# Reading a nanobody interface with a SpoVG family protein

The target was a SpoVG family protein from Bacillus.

Target sequence: MEIKVNEQAQKFHLATNQGNWQPMIGHAIQIDEFTLCACPMFDTVFGTVLNISEVTTGHRVLLPIPVVGDAYEKTSTAAGTVAFLRTEVAEEIKRVINKVGKQKIIEQIEKSKKYNAEHLPEMPPIEDVDRDWMSDETADATH

Starting nanobody: QVQLQESGGGLVQPGGSLRLSCAASGTFFDLYNNGWYRQAPGKERELVASITADGSINYAESVEGRFTISRDNVKNTLYLQMNSLKPEDTAMYYCRDYFYDSWGQGTQVTVSS

The two are predicted to dock like this:
């Protein structure tokens, strides 16, 4: 599988179970036919994590990846963050897709599209943003 | 939409056992419902045990060797077998669905002499 990380930060939209969209700032990750995004956010249990979602549906496709220890230091700069996404995050995404299978991921994406059509308004546009990774983009981090 | 229902809690003596269940209705369970959490009065909610889509299992240090997480993808149910219970295991126990970042209502476990 070939993975490409977009170095331009963007505002993505996470589907919620409250009938709305939660904005998230992060980087698109293309892997074969899948367009994913990695967005840092605050998790009430794990602290800073990377949310990995499918871009067109705003639904998560992996468990959040905690940003701790080495990962925390590697992501303290914009360049370090992109490198971390290209290496360790990309390998975790490949591992999960290979284990679960592409067909299972496609089925989950199709279920997500059906859910969104029934329960959510039209997704807002994805926009480029000026973002410093060190600022931790988490306007939604909400601490 | 996902609904999570925890059950199996109760009052037990130290050294006792309980088996918790988390039933998920209607959704993305086998990819995303992945863990048991607990919250004691006045404390933050913490991870107790997790199982990933690839079957990797992790435990909090305080429960390792005493608790066992398992998952039945046919029944969409997550289990926590709790053995050798201690008073410090007293808490409300929750399962979590990461697909929508949602929680169940919780089931109370009370370990008291």

Residues are numbered sequentially along each chain, not by an antibody scheme. The target's site combined nonpolar loop residues (V45, F46, V61 to P64), polar strand residues (D43, H59, R60) and a lysine-rich helical stretch from E92 to H119. Every structure and outcome here came from computation, not from an experiment. Each step made one swap in the running best nanobody.

## CDR3 and CDR1 near target H59 and Y115

The first step was F99R, replacing a CDR3 phenylalanine that lay against target H59. What followed was an enhancement in predicted binding, and R99 was carried forward. Arginine kept the contact, while binder Y100 gained a hydrogen bond to H59 and a contact with target A15, and the backbone of binder V2 bonded to target N17. The benefit may have come from settling these other residues.

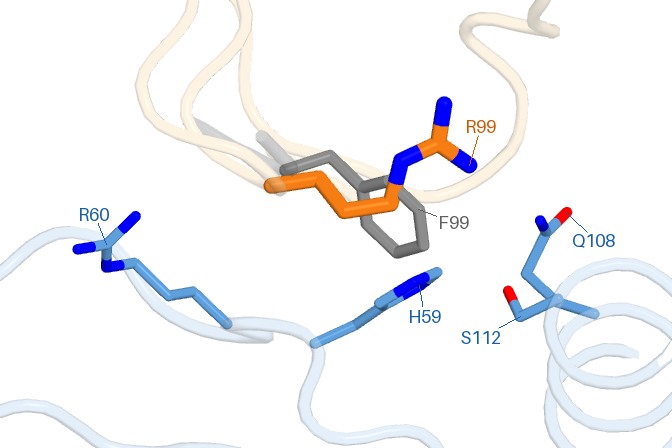
F99R near target H59 and R60, with the old side chain gray, the new one orange and target residues blue. In every panel, a dashed line is a polar contact in that particular model; some don't hold up in repeat predictions, and the text doesn't count them.

T27P changed a CDR1 threonine resting on target Y115. Predicted binding was about unchanged, so T27 stayed. Proline met the same tyrosine, suggesting that this contact needed no hydroxyl.

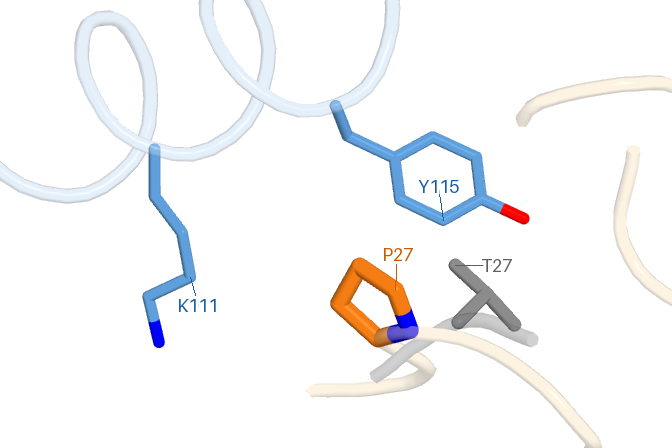
T27P beside target K111 and Y115.

R99Y exchanged the arginine beside target H59 for tyrosine. The variant was predicted to be far looser than the running best and was dropped. It could not be placed reliably, so contacts offered no explanation, although both aromatics tried here fared worse than arginine.

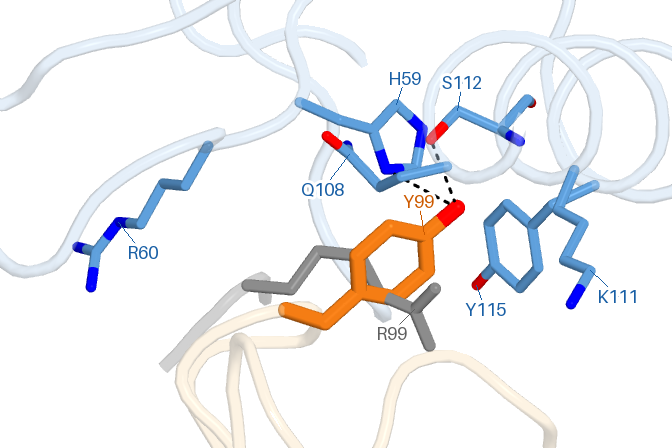
R99Y with target H59, R60 and Y115.

## CDR2 and CDR1 along the helices

D54S removed a CDR2 aspartate that formed a salt bridge with target R95 and touched K99. The modelled complex seemed far more loosely bound, and D54 remained. No dependable pose emerged, but losing a negative charge beside two basic residues was a plausible cause.

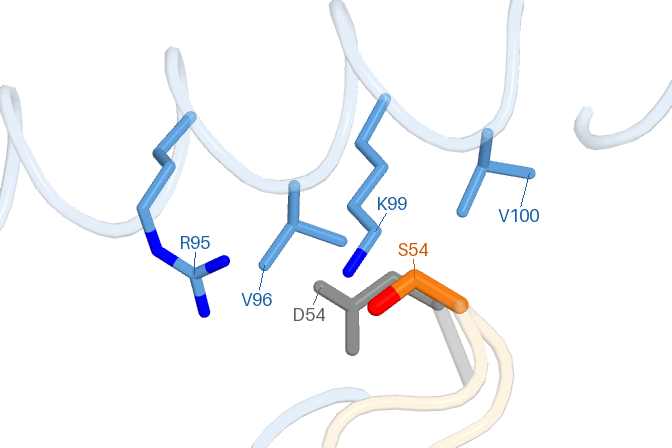
D54S laid onto the earlier pose, near target R95 and K99.

Y32L replaced a CDR1 tyrosine leaning on target Q108. Under this swap, predicted binding was worse, so tyrosine stayed. Leucine made no lasting contact, and hydrogen bonds to target N17 and N116 disappeared elsewhere, although binder D30 gained a salt bridge to target K104. Leucine may have lacked the necessary reach.

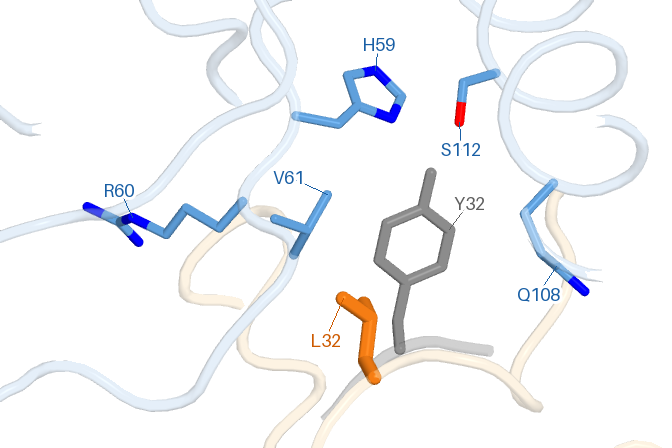
Y32L near target V61 and Q108.

D54L put leucine in place of the aspartate next to target R95 and K99. A large predicted impairment followed, and the swap was discarded. The binding arrangement was again uncertain. Neither a small polar nor a larger nonpolar side chain could stand in for aspartate, pointing to its charge.

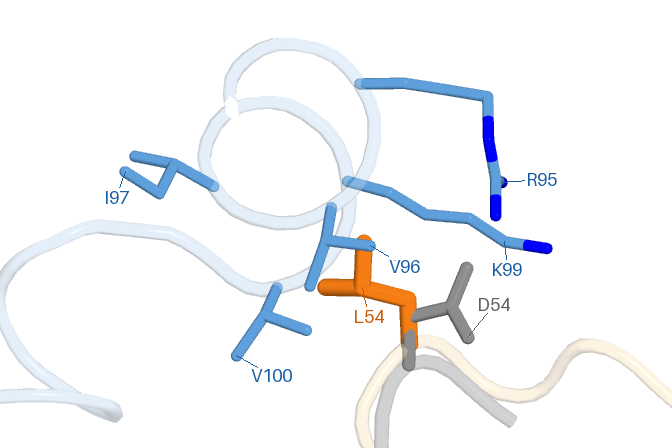
D54L superposed on the earlier pose, with target R95, V96 and K99.

## CDR3 across the strands and loops

Y100W enlarged a binder tyrosine that touched target A15, T16, N17, H59 and Y115 and hydrogen-bonded to H59 and N116. In computed binding the variant was impaired, and Y100 was retained. Tryptophan kept those neighbours but neither hydrogen bond, and the bond from binder V2 to target N17 also went. Bulk apparently could not replace the polar interactions.

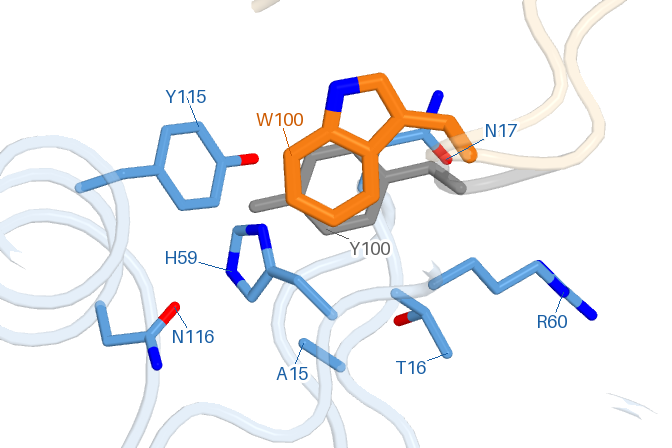
Y100W among target N17, H59, Y115 and N116.

Y98L altered a binder tyrosine that lay against target R60, L62, L63 and P64, with its backbone hydrogen-bonded to R60. The prediction was a looser binder, leaving the running best in place. Leucine held only L63 and P64, perhaps being too short to span the patch.

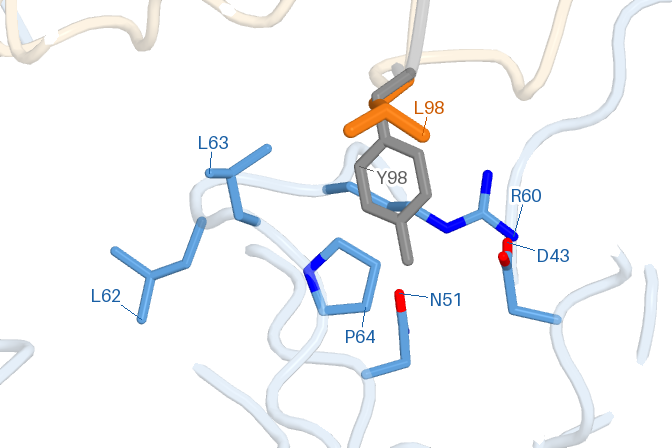
Y98L beside target R60, L62, L63 and P64.

Y98R put a positive charge where that tyrosine met target R60 and the nonpolar loop. The complex seemed far more loosely bound in the prediction, and the swap was dropped. With no trustworthy pose, repulsion from R60 and a poor match to the leucines remained conjecture.

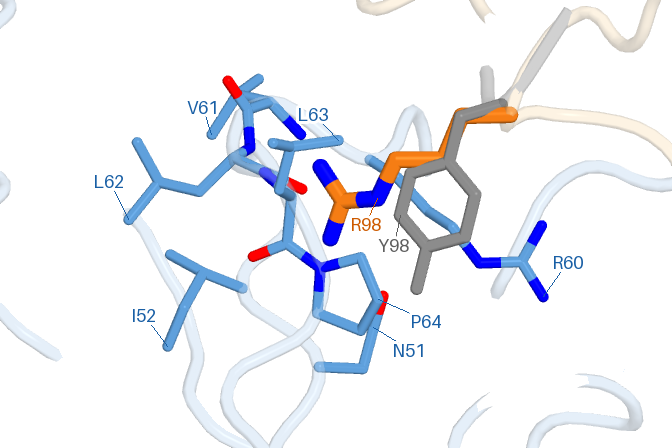
Y98R overlaid on the earlier pose, near target R60 and L63.

Y98F removed only the hydroxyl from the same ring beside target R60 and L62 to P64. Computed binding was worse, so Y98 remained. Phenylalanine touched target F46, L63 and P64 but lost R60 and L62, while binder Y100 lost its bond to target N116. Together, the swaps here suggested that both ring and hydroxyl helped seat CDR3.

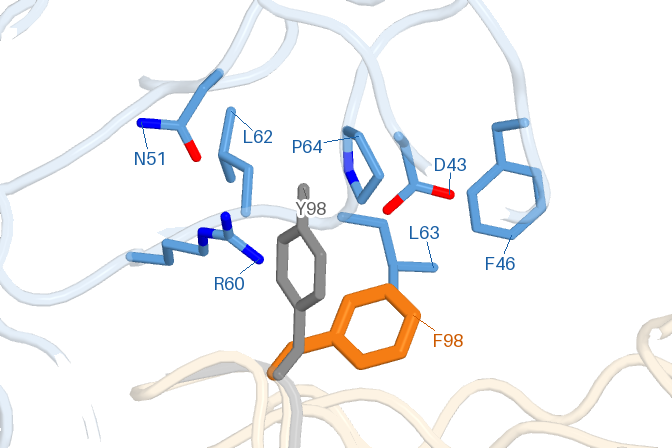
Y98F with target F46, R60, L63 and P64.

## The helical face from target V100 to Y115

A53Y enlarged a CDR2 alanine that only grazed target V100. The result was a large predicted enhancement, and Y53 joined R99 in the running best. The ring settled against V100, binder D30 gained a salt bridge to target K104, and binder R99 formed a backbone-to-backbone hydrogen bond with target R60. Filling spare space probably steadied the wider interface.

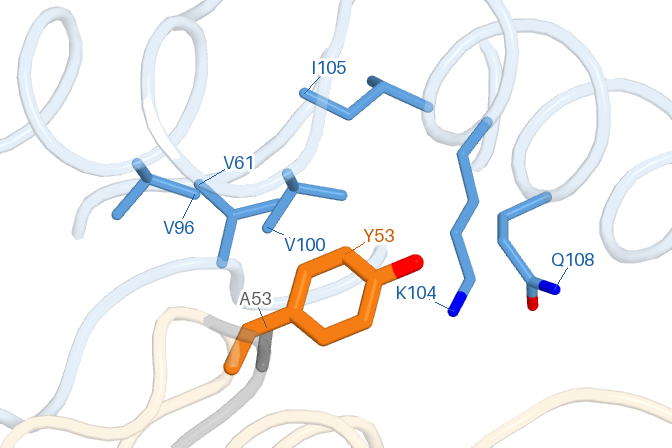
A53Y near target V96, V100 and K104.

F29L replaced a CDR1 ring that contacted target K111, S112 and Y115. Predicted binding was severely impaired, and F29 stayed. The variant had no reliable placement; possibly leucine could not reproduce the ring's broad, flat contact with the helix.

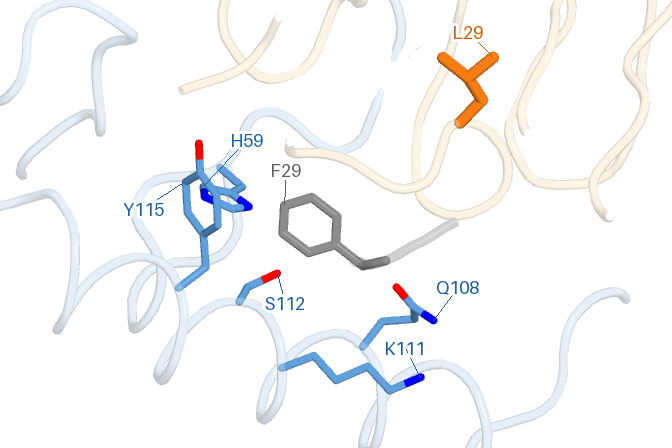
F29L laid onto the earlier pose, beside target K111, S112 and Y115.

Y32F took the hydroxyl from a binder tyrosine now touching target V61 and Q108. This variant was expected to be looser than the running best and was set aside. Phenylalanine only brushed target Q108 and S112, and binder F29 lost target K111 and Y115, despite new contacts from binder Q1 and L31. Since leucine also lacked the hydroxyl, that group may have helped position CDR1.

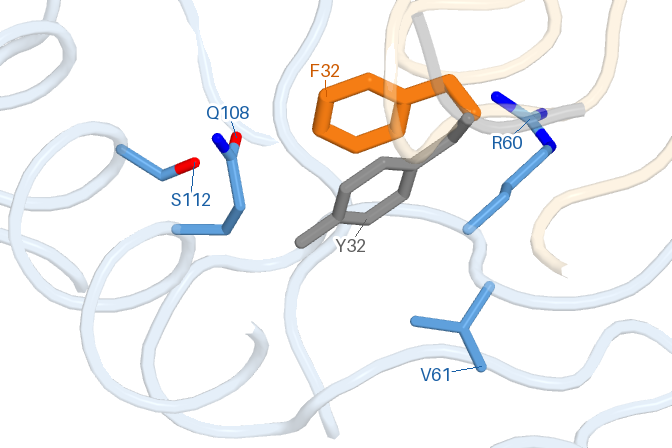
Y32F with target V61, Q108 and S112.

F29Q substituted a polar amide for the ring on target K111, S112 and Y115. The modelled complex seemed much more loosely bound, so phenylalanine was kept. Glutamine found no stable partner, binder D30 switched its salt bridge from target K104 to K111, and contacts from binder N33 and Y37 to target V61 and F46 were lost. Both replacements implied that the ring anchored this loop.

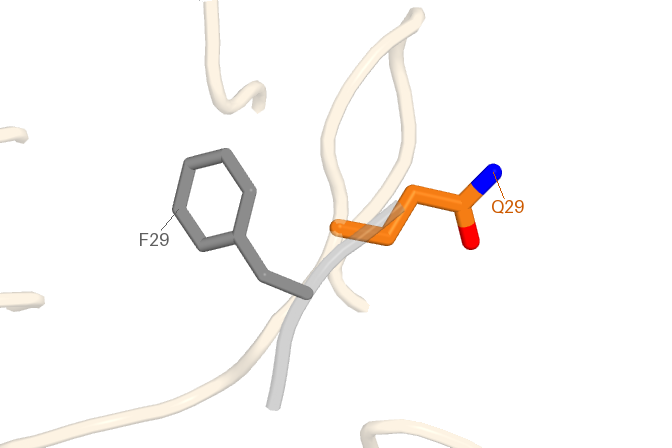
F29Q with the old binder laid onto the new pose and no target residue close enough to draw.

Y53F removed the hydroxyl from the binder ring on target V100. Predicted binding was essentially unaffected, and Y53 stayed. Phenylalanine kept V100 and reached target K104 and Q108, while binder D54 gained a salt bridge to target K99. These additions brought no net benefit, and the ring itself seemed to be what mattered.

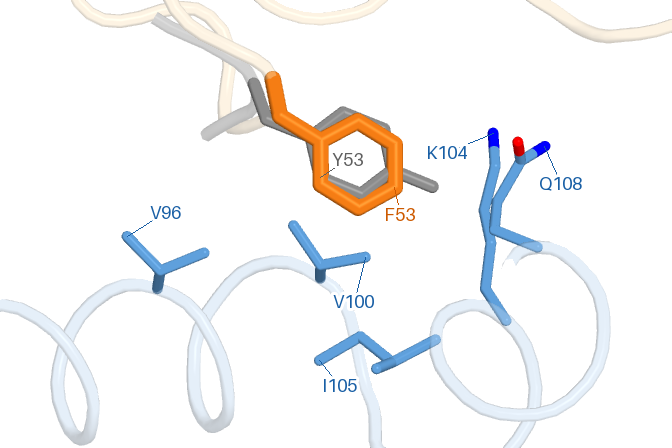
Y53F beside target V100, K104 and Q108.

F28G removed a CDR1 side chain resting on target K111 and K114. An impairment in computed binding followed, and F28 was retained. Glycine scarcely reached K111, although binder Y53 picked up target V96. Lost packing or a more flexible backbone could have been responsible.

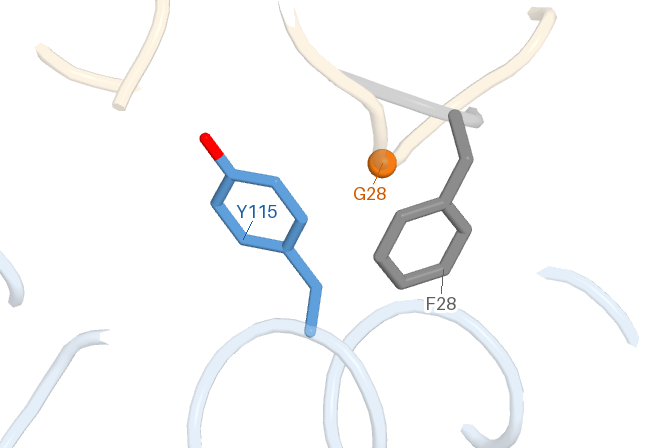
F28G near target Y115, with the old binder laid onto the new pose.

## The whole interface

The best design carried F99R and A53Y. It had a confidently modelled interface and was predicted to bind far better than the start.

Final nanobody: QVQLQESGGGLVQPGGSLRLSCAASGTFFDLYNNGWYRQAPGKERELVASITYDGSINYAESVEGRFTISRDNVKNTLYLQMNSLKPEDTAMYYCRDYRYDSWGQGTQVTVSS

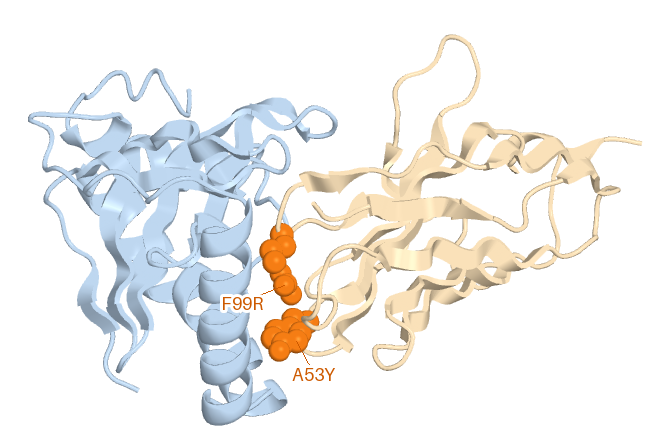
The final complex, with the target pale blue, the binder pale orange and the side chains from F99R and A53Y as orange spheres.

Along the target's helices, the predictions favored aromatic binder residues: phenylalanine at 28 and 29, and either tyrosine or phenylalanine at 53. At binder positions 32, 98 and 100 they preferred tyrosine to every alternative tried. They also favored arginine at 99 and aspartate at 54, near target K99, although the final model no longer showed that aspartate's salt bridge to target R95. Binder position 27 tolerated proline, and the framework contacts with target V45 and F46 went untested.

For predicted binding, the changes most worth avoiding were removing the ring at 29, neutralizing 54, placing arginine at 98 and returning to an aromatic at 99.